The target is a transthyretin-like family protein from Strongyloidea: MRPVVTVLLTISTAFTCDLTAKLLSESNEPVWAQFLFHNGTESPVYEFKSKDSNHTVNIMGSPCNMKPTVLKSYKEKPGRDSKPLGESSAFIEGVGMLDYQIYANSPPRMGMRLGVSCGFGDCGARG

The starting binder is a nanobody: QVQLVESGGGLVQPGRSLRLSCAASGYTSSIIVTAWYRQAPGKQRELVASIHRKGATSYADSVKGRFTISRDNGKNTVYLQMNSLKPEDTAVYYCNVNIRDYWGQGTQVTVSS

Structure prediction before any mutation:
């Protein structure tokens, strides 16, 4: 009787996230924002000089939703020890686009999402 | 800039099909996501479907299994195949690029006996 050796093949499909974040200021006054990405790295500090100022930021990972993606906002150009005005923290994933609104006197808000899931946190509206 | 032209709308009976087209021109390399929205009289505009330049698609629950979004890579054209049409699908359909960036003028779809 021949022993049968069963080789268990595990197929692991890496889920690759590719998000385009559009950051838009709703403030007539200068405001600043910076991401803390899901992988622990920080974006540059983005300056928004006036209402409708915007920046586009690509967020990638495999996956992106193991840790939150955090957008912090500031009323003044931040330095090393600056305290944010507020933040939007959420677990996001997918291949798509989402927007955030940046305010002078309240935390940033996640807005519309196209092809982006938000499982927990400060989620915005889909579509 | 990018210009969008929708076409393919019309009057059809329930259960029939239509195919909408969104032809893009201009600086089309800037297009990341193309989406179809619809707006019925007296209602807010709603997302129907979207397609990412990498091919990933998304659908509203009300159209899943009936509508298919696709793209002709060589023609800068995004399609919405609408099968099993219902009266509640009656609306003006708009295509949009990159959430708020560019909109077409819309094409009317009417599903009626």
């Amino acid at each position: 009787m021949r022993p049968v050796v069963t080789v268990l093949l595990t197929i692991s499909t890496a889920f690759t996230c590719d998000l385009t974040a559009k950051l838009l200021s709703e403030s007539n006054e200068p405001v600043w924002a910076q991401f803390l990405f899901h992988n622990g790295t920080e974006s540059p500090v983005y300056e928004f000089k006036s209402k409708d100022s915007n920046h586009t930021v690509n967020i990638m990972g495999s996956p992106c939703n193991m840790k939150p993606t955090v957008l912090k906002s500031y009323k003044e150009k931040p330095g090393r020890d600056s305290k944010p005005l507020g933040e939007s923290s959420a677990f996001i994933e997918g291949v798509g686009m989402l927007d955030y609104q940046i305010y002078a006197n309240s935390p940033p808000r996640m807005g519309m999402r196209l092809g982006v899931s938000c499982g927990f946190g400060d989620c915005g509206a889909r579509g | 800039q990018v210009q969008l032209v929708e076409s393919g709308g019309g009057l059809v009976q329930p259960g029939r099909s239509l195919r909408l087209s969104c032809a893009a021109s201009g600086y089309t390399s800037s297009i990341i996501v193309t989406a179809w929205y619809r707006q019925a009289p007296g209602k807010q505009r709603e997302l129907v479907a979207s397609i990412h330049r990498k091919g990933a698609t998304s659908y509203a629950d009300s159209v899943k299994g009936r509508f298919t979004i696709s793209r002709d890579n060589g023609k800068n054209t995004v399609y919405l195949q609408m099968n099993s049409l219902k009266p509640e699908d009656t609306a003006v359909y708009y295509c949009n690029v990159n959430i708020r960036d560019y909109w077409g003028q819309g094409t009317q779809v009417t599903v009626s006996s």

Numbering runs sequentially along each chain, not by an antibody scheme. The site lies mostly on strands, where target Val95, Gly96, Met97, Leu98, Met112 and Leu114 form a largely hydrophobic patch. Around it are the target's polar Asp18, Thr20, Lys22 and Asp99, and its loop residues Gly115, Arg126 and Gly127. The nanobody meets this surface with all three CDRs and part of its framework. Structures and outcomes are computed, not measured, with each change judged by how a prediction model rates the interface.

Round 1 makes Ser50Thr in CDR2 and Asn98His in CDR3 of the starting design, and predicted affinity falls sharply. Binder Ser50 only grazes target Leu114 and Gly115, while Asn98 rests on target Met97 and makes a backbone hydrogen bond to target Lys22. The variant cannot be placed reliably. Both replacements are bulkier, so crowding is possible at either position.

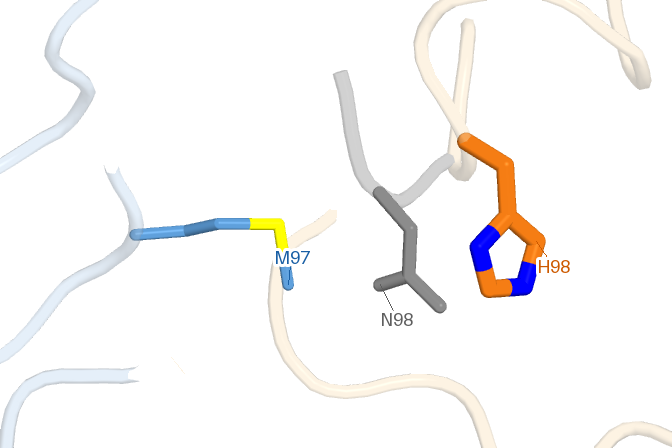
Asn98His is overlaid on the earlier pose near target Met97, with the old side chain gray, the new one orange and the target blue. These views use one predicted model apiece and draw its polar contacts as dashes; the text goes by what most predictions agree on, which may be fewer bonds.

Round 2 tries Ser58Gly in CDR2 with Ile99Arg in CDR3, a pair strongly disfavored by the calculation. Binder Ser58 hardly reaches target Gly115, but Ile99 sits among target Met97, Leu98, Met112 and Leu114. No trustworthy pose emerges. Putting a charge into that greasy cluster is the likelier problem, though glycine may also loosen CDR2.

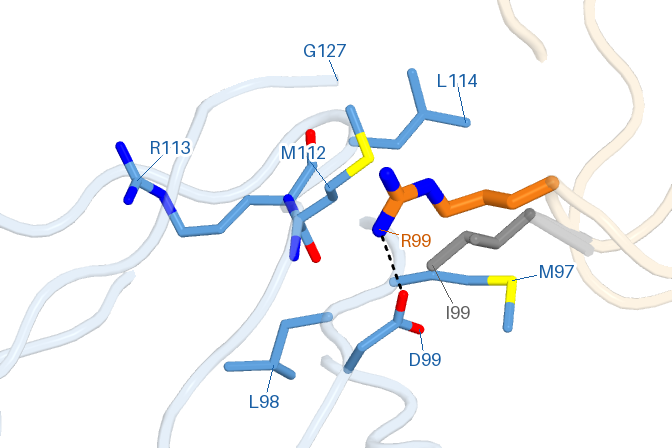
Ile99Arg is shown with target Met97, Leu98, Met112 and Leu114.

In round 3, the CDR1 changes Ile32Ala and Ala35Val are far inferior by the score. Binder Ile32 covers target Thr20 and Met97, and Ala35 just reaches target Leu114. Alanine at 32 would surrender hydrophobic surface, and valine at 35 may lack room, but the variant's placement is too uncertain to confirm either.

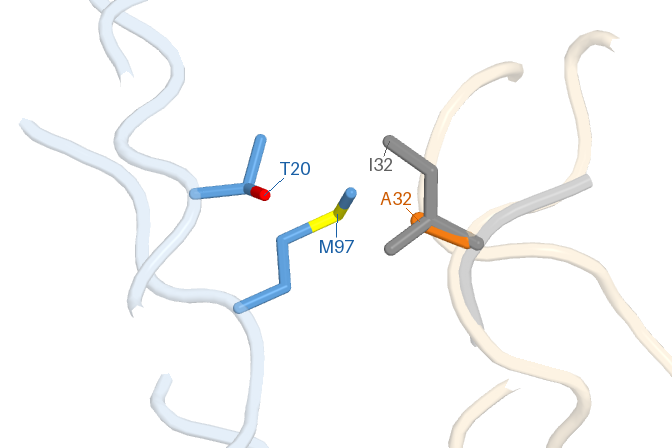
Ile32Ala is overlaid on the earlier pose beside target Thr20 and Met97.

Round 4 combines Val33Gln in CDR1 with His52Ala in CDR2, and predicted affinity falls steeply. Binder Val33 lies against target Gly96 and Leu114, and His52 against target Val95 and Gly96. Glycine leaves the strand open to close packing, which a polar amide and a lone methyl group would probably serve poorly. The variant has no dependable pose.

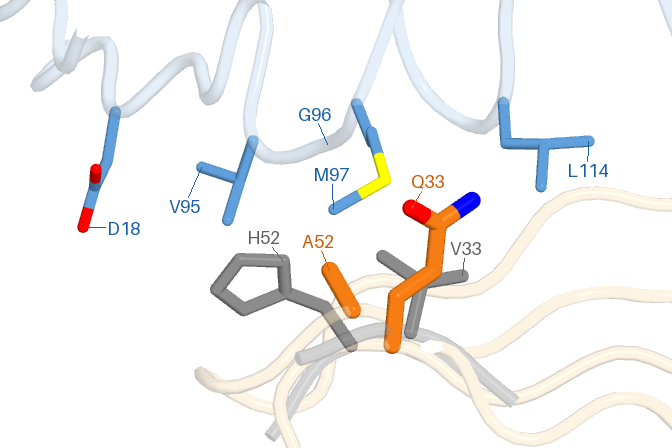
Val33Gln and His52Ala are superposed on the earlier pose with target Val95, Gly96 and Leu114.

Round 5 introduces Ser50Asp and Tyr59Trp, both in CDR2, and predicted affinity rises. Binder Asp50 packs against target Leu114, which serine only brushes. Trp59 makes a backbone hydrogen bond to target Arg126, where tyrosine has no steady contact. Framework Tyr37 meanwhile loses its packing on target Met112. CDR2 may be seated better, though neither change can be credited alone. Both are kept, and this becomes the current lead.

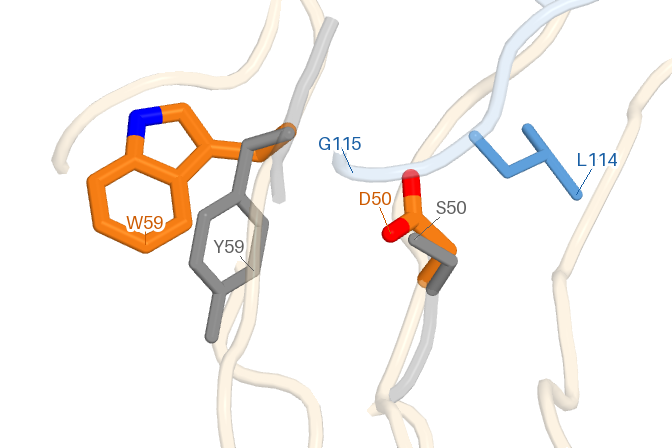
Ser50Asp and Tyr59Trp appear with target Leu114 and Gly115.

Round 6 puts Asp50Asn and Lys54Glu into CDR2, and the result is heavily disfavored by the calculation. In the current lead, Asp50 contacts target Leu114, while Lys54 leans on target Val95 and forms a salt bridge with target Asp18. The variant docks in no convincing way. Glutamate would turn that attraction into repulsion, although losing the charge at 50 may also matter.

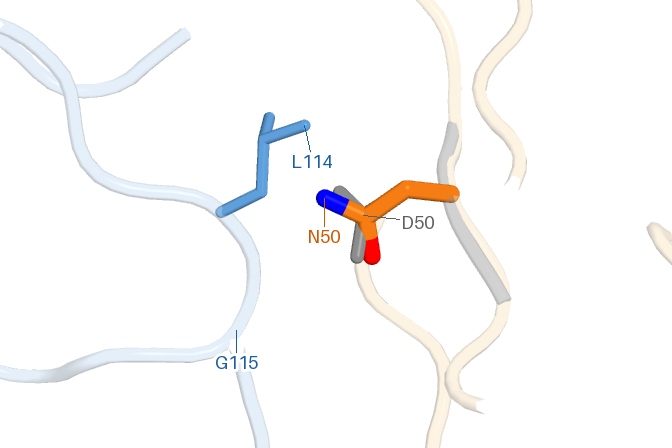
Asp50Asn is overlaid on the earlier pose near target Leu114 and Gly115.

With Lys54Ser in CDR2 and Asp101Asn in CDR3, round 7 sees a large fall in predicted affinity. Each change removes a salt-bridge partner: binder Lys54 pairs with target Asp18, and binder Asp101 with target Lys22. No reliable pose remains, perhaps because these charges help orient the nanobody over the patch.

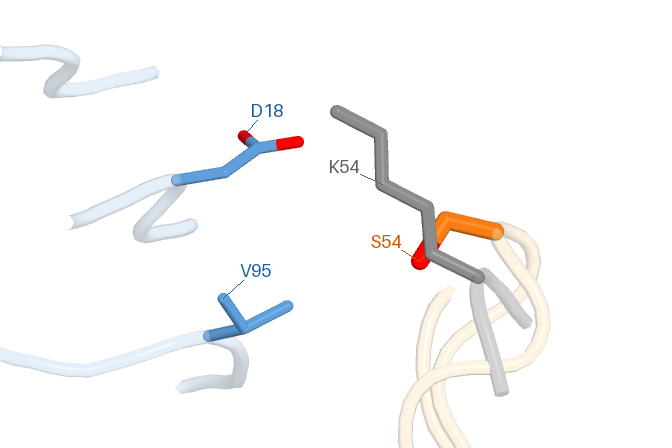
Lys54Ser is drawn with target Asp18 and Val95.

Round 8 makes Asn98Asp and Ile99Leu in CDR3, and the design is far superior by the score. Binder Asp98 keeps the backbone hydrogen bond to target Lys22 and the contact with target Met97. Binder Leu99, like the isoleucine before it, touches target Met97, Leu98, Asp99, Met112 and Leu114. Elsewhere, binder Ala35 settles onto target Leu114, while the salt bridges from binder Arg100 to target Asp99 and binder Asp101 to target Lys22 disappear.

These contacts do not readily explain so large a gain. Leucine branches farther from the backbone and may fit the patch better, and aspartate may suit the nearby positive charge of target Lys22. Both changes pass into the current lead.

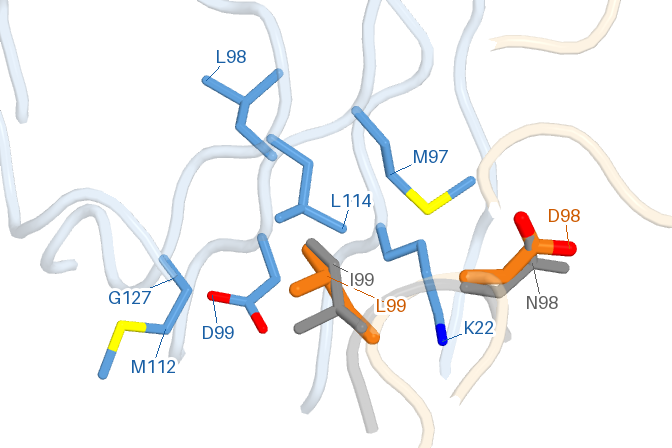
Asn98Asp and Ile99Leu are shown with target Lys22, Met97, Leu98, Met112 and Leu114.

Round 9 pairs Trp59Leu with Asp98Val, and predicted affinity falls a long way. Binder Trp59 by now only skims target Arg126, whereas Asp98 engages target Lys22 and Met97. The variant's position is unresolved. Valine could in principle keep a backbone hydrogen bond, so its branched shape or missing charge may be responsible, as may the loss of tryptophan.

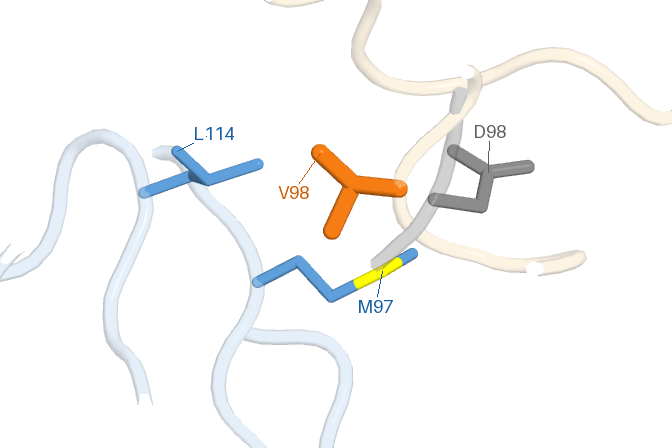
Asp98Val is superposed on the earlier pose beside target Met97 and Leu114.

In round 10, Asp50Arg and the reversion Trp59Tyr are strongly disfavored by the calculation. The current lead has Asp50 against target Leu114 and Trp59 at the edge of target Arg126, and the variant yields no credible complex. A long, positive arginine may not fit where the short aspartate sits, but the reversion could contribute too.

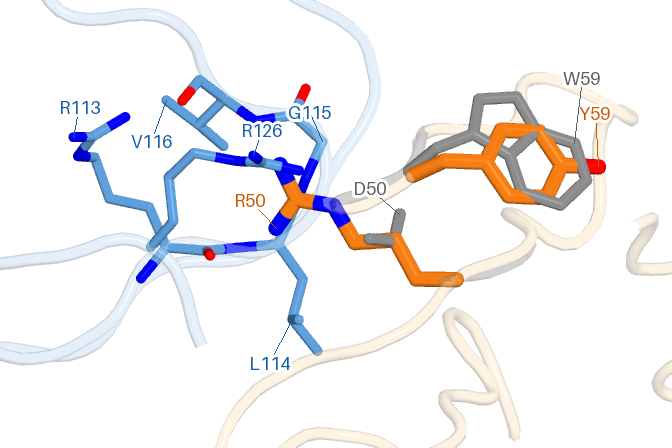
Asp50Arg and Trp59Tyr are overlaid on the earlier pose with target Leu114, Gly115 and Arg126.

Round 11 changes neighbors in CDR2, Ser58Tyr and Trp59Ser, and is much inferior by the score. Binder Tyr58 packs against target Arg126, where serine only brushes that residue and target Gly115. Ser59 loses tryptophan's faint contact. The contacts leave the drop unexplained, though tryptophan may help support the binder's own loop.

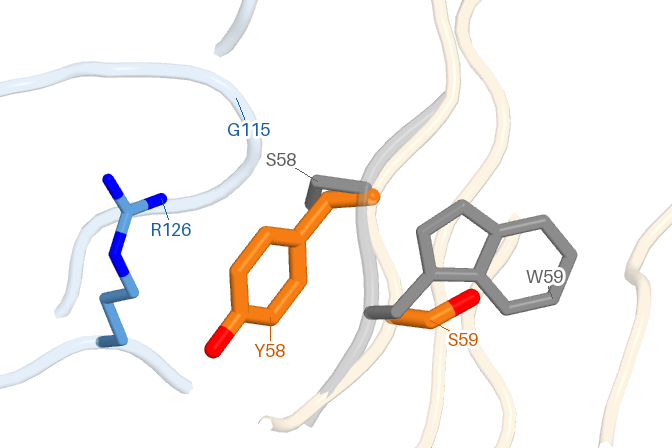
Ser58Tyr and Trp59Ser appear beside target Gly115 and Arg126.

Round 12 brings Asp98Tyr and Arg100Thr to CDR3, and predicted affinity falls sharply. Binder Arg100 has only a glancing contact with target Lys22, so suspicion rests more on position 98, next to target Lys22 and Met97. The variant cannot be placed with confidence, which echoes the pairs containing histidine or valine there.

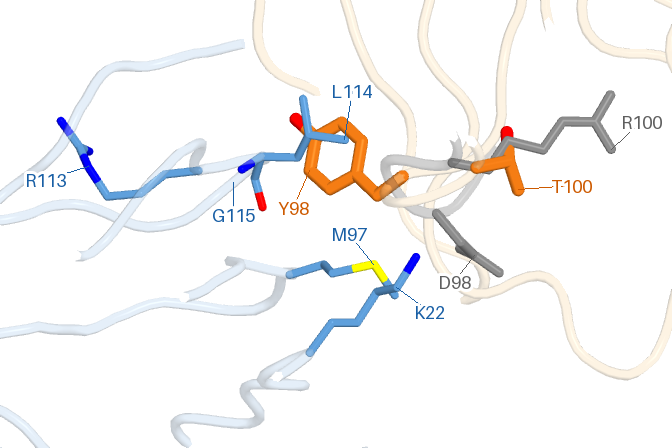
Asp98Tyr and Arg100Thr are superposed on the earlier pose with target Lys22, Met97 and Leu114.

Round 13 combines the reversion Leu99Ile with Arg100Leu, which is heavily disfavored by the calculation. Binder Ile99 retains most of leucine's contacts and adds a backbone hydrogen bond to target Lys22, but misses target Met112. Leu100, like arginine, scarcely meets target Lys22. This fits a preference for leucine at 99, yet isoleucine does reach Met112 in earlier designs, and removing Arg100 may carry its own cost.

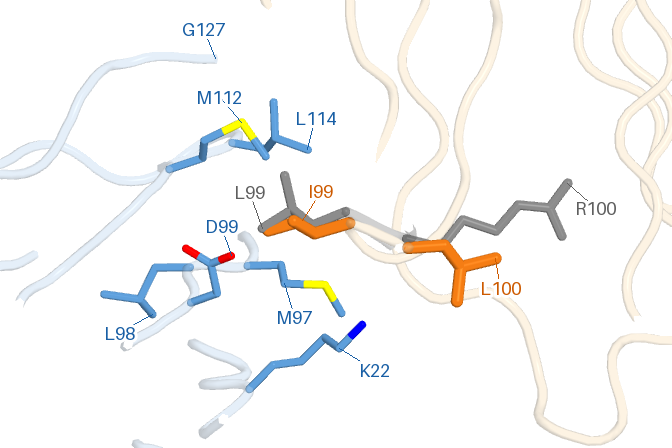
Leu99Ile and Arg100Leu are drawn with target Lys22, Met97, Met112 and Leu114.

In round 14, Ile32Gln and Lys54Leu give a design far inferior by the score. Binder Gln32 stays on target Met97 but leaves target Thr20. Leu54 stays on target Val95 but cannot form the salt bridge to target Asp18. A new hydrogen bond from binder Ser58 to target Arg126 apparently does not compensate.

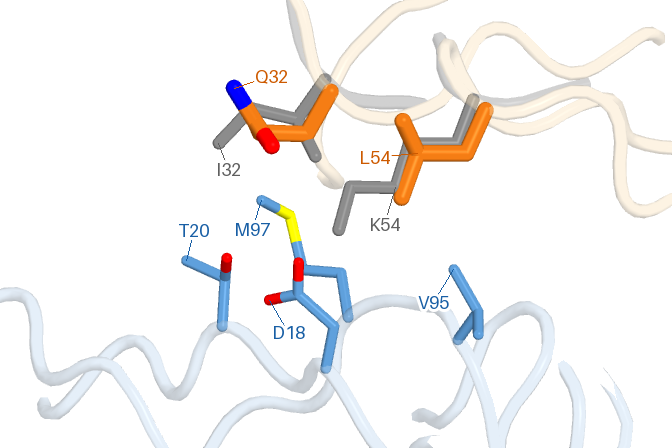
Ile32Gln and Lys54Leu are shown with target Asp18, Thr20, Val95 and Met97.

Round 15 tries His52Tyr and Ser58Asn in CDR2, and predicted affinity falls steeply. Binder His52 lies over target Val95 and Gly96, while Ser58 sits at the fringe of target Gly115 and Arg126. Tyrosine may be too long for histidine's place, but there is no dependable pose in which to check.

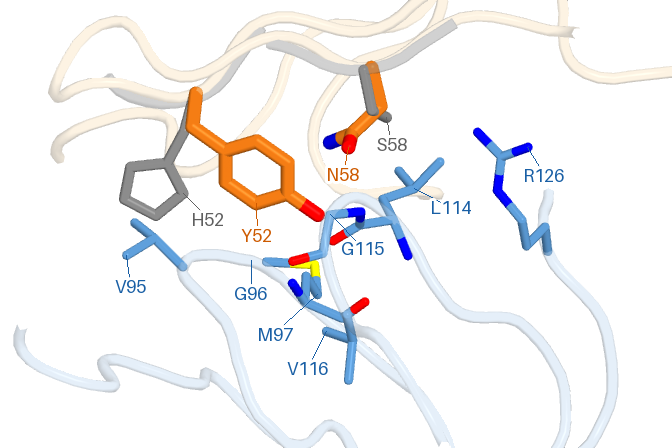
His52Tyr and Ser58Asn are overlaid on the earlier pose with target Val95, Gly96, Gly115 and Arg126.

Ala56Leu in CDR2 and Leu99Trp in CDR3 make up round 16, which is strongly disfavored by the calculation. Binder Ala56 already touches target Val95, and Leu99 nestles among target Met97, Leu98, Met112 and Leu114. The variant finds no convincing seat, plausibly because added bulk holds the surfaces apart.

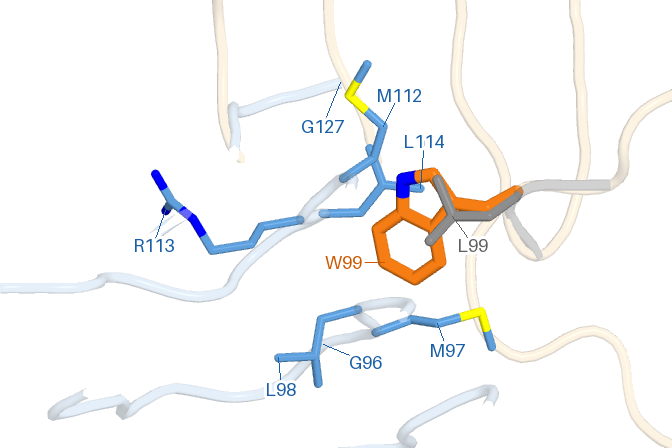
Leu99Trp is superposed on the earlier pose among target Met97, Leu98, Met112 and Leu114.

Round 17 makes Ile32Tyr and Val33Met in CDR1, and predicted affinity falls, plainly though less severely. Binder Tyr32 keeps isoleucine's contacts with target Thr20 and Met97. Met33 keeps valine's with target Gly96 and Leu114 and adds target Met97. The contacts alone do not account for the loss, but the larger side chains may fit less comfortably.

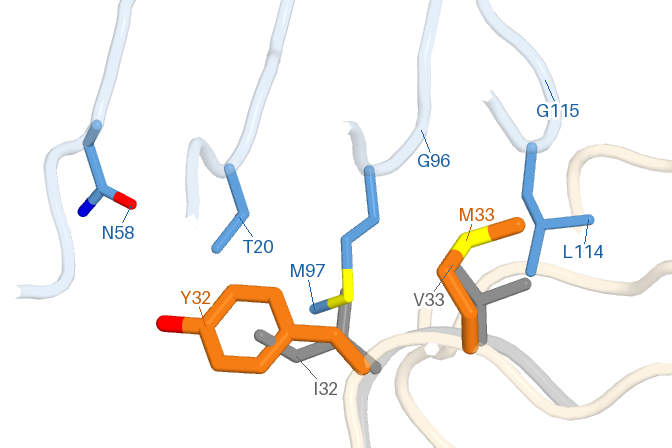
Ile32Tyr and Val33Met appear with target Thr20, Gly96, Met97 and Leu114.

Round 18 joins the reversion Asp50Ser to Ser58Leu, and the pair is far inferior by the score. Binder Ser50 still contacts target Leu114, and Leu58 now presses on target Leu114 and Gly115. Elsewhere, binder Val33 loses target Gly96, binder Ala35 loses target Leu114, and binder Leu99 loses target Asp99. The nanobody seems to shift, gaining contact at the edge at the expense of the center.

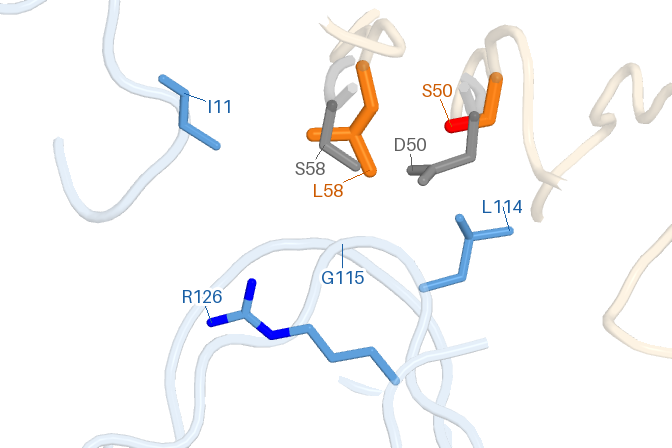
Asp50Ser and Ser58Leu are drawn with target Leu114, Gly115 and Arg126.

The best design overall comes from round 8 and carries Ser50Asp, Tyr59Trp, Asn98Asp and Ile99Leu. Its interface is confidently modelled, and its predicted affinity is far above that of the start.

Its sequence is: QVQLVESGGGLVQPGRSLRLSCAASGYTSSIIVTAWYRQAPGKQRELVADIHRKGATSWADSVKGRFTISRDNGKNTVYLQMNSLKPEDTAVYYCNVDLRDYWGQGTQVTVSS

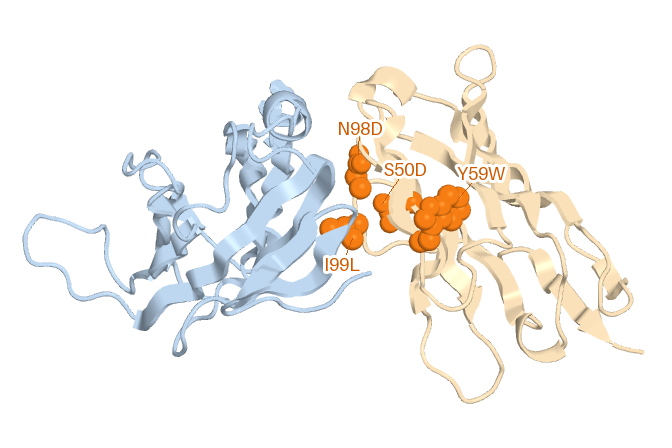
The whole final complex shows the target in pale blue and the binder in pale orange, with side chains that differ from the start as orange spheres.

The predictions favor a binder that covers the target's hydrophobic strands with closely fitting side chains of modest size. Because every change comes paired with another, preferences at single positions remain inferences. At the center, they point to leucine at binder 99, among target Met97, Leu98, Met112 and Leu114. Binder Ile32, Val33, Ala35, His52 and Ala56 extend the packing across the strands. In the framework, Leu47 contacts target Leu114 and Gly127, and Tyr37 hydrogen bonds to the Gly127 backbone, though neither is varied here.

Among polar residues, the calculation favors lysine at binder 54, opposite target Asp18, and short aspartates at binder 98 and 50, beside target Lys22 and Leu114 respectively. It also favors designs that keep binder Ser58 and Trp59, despite their slight contacts. It disfavors designs with charge or a large ring at binder 99, polar or markedly resized side chains at 32 and 33, replacement of His52, or loss of the positive charge at 54. Extra contacts at the rim are not predicted to repay a disturbed fit over the central patch.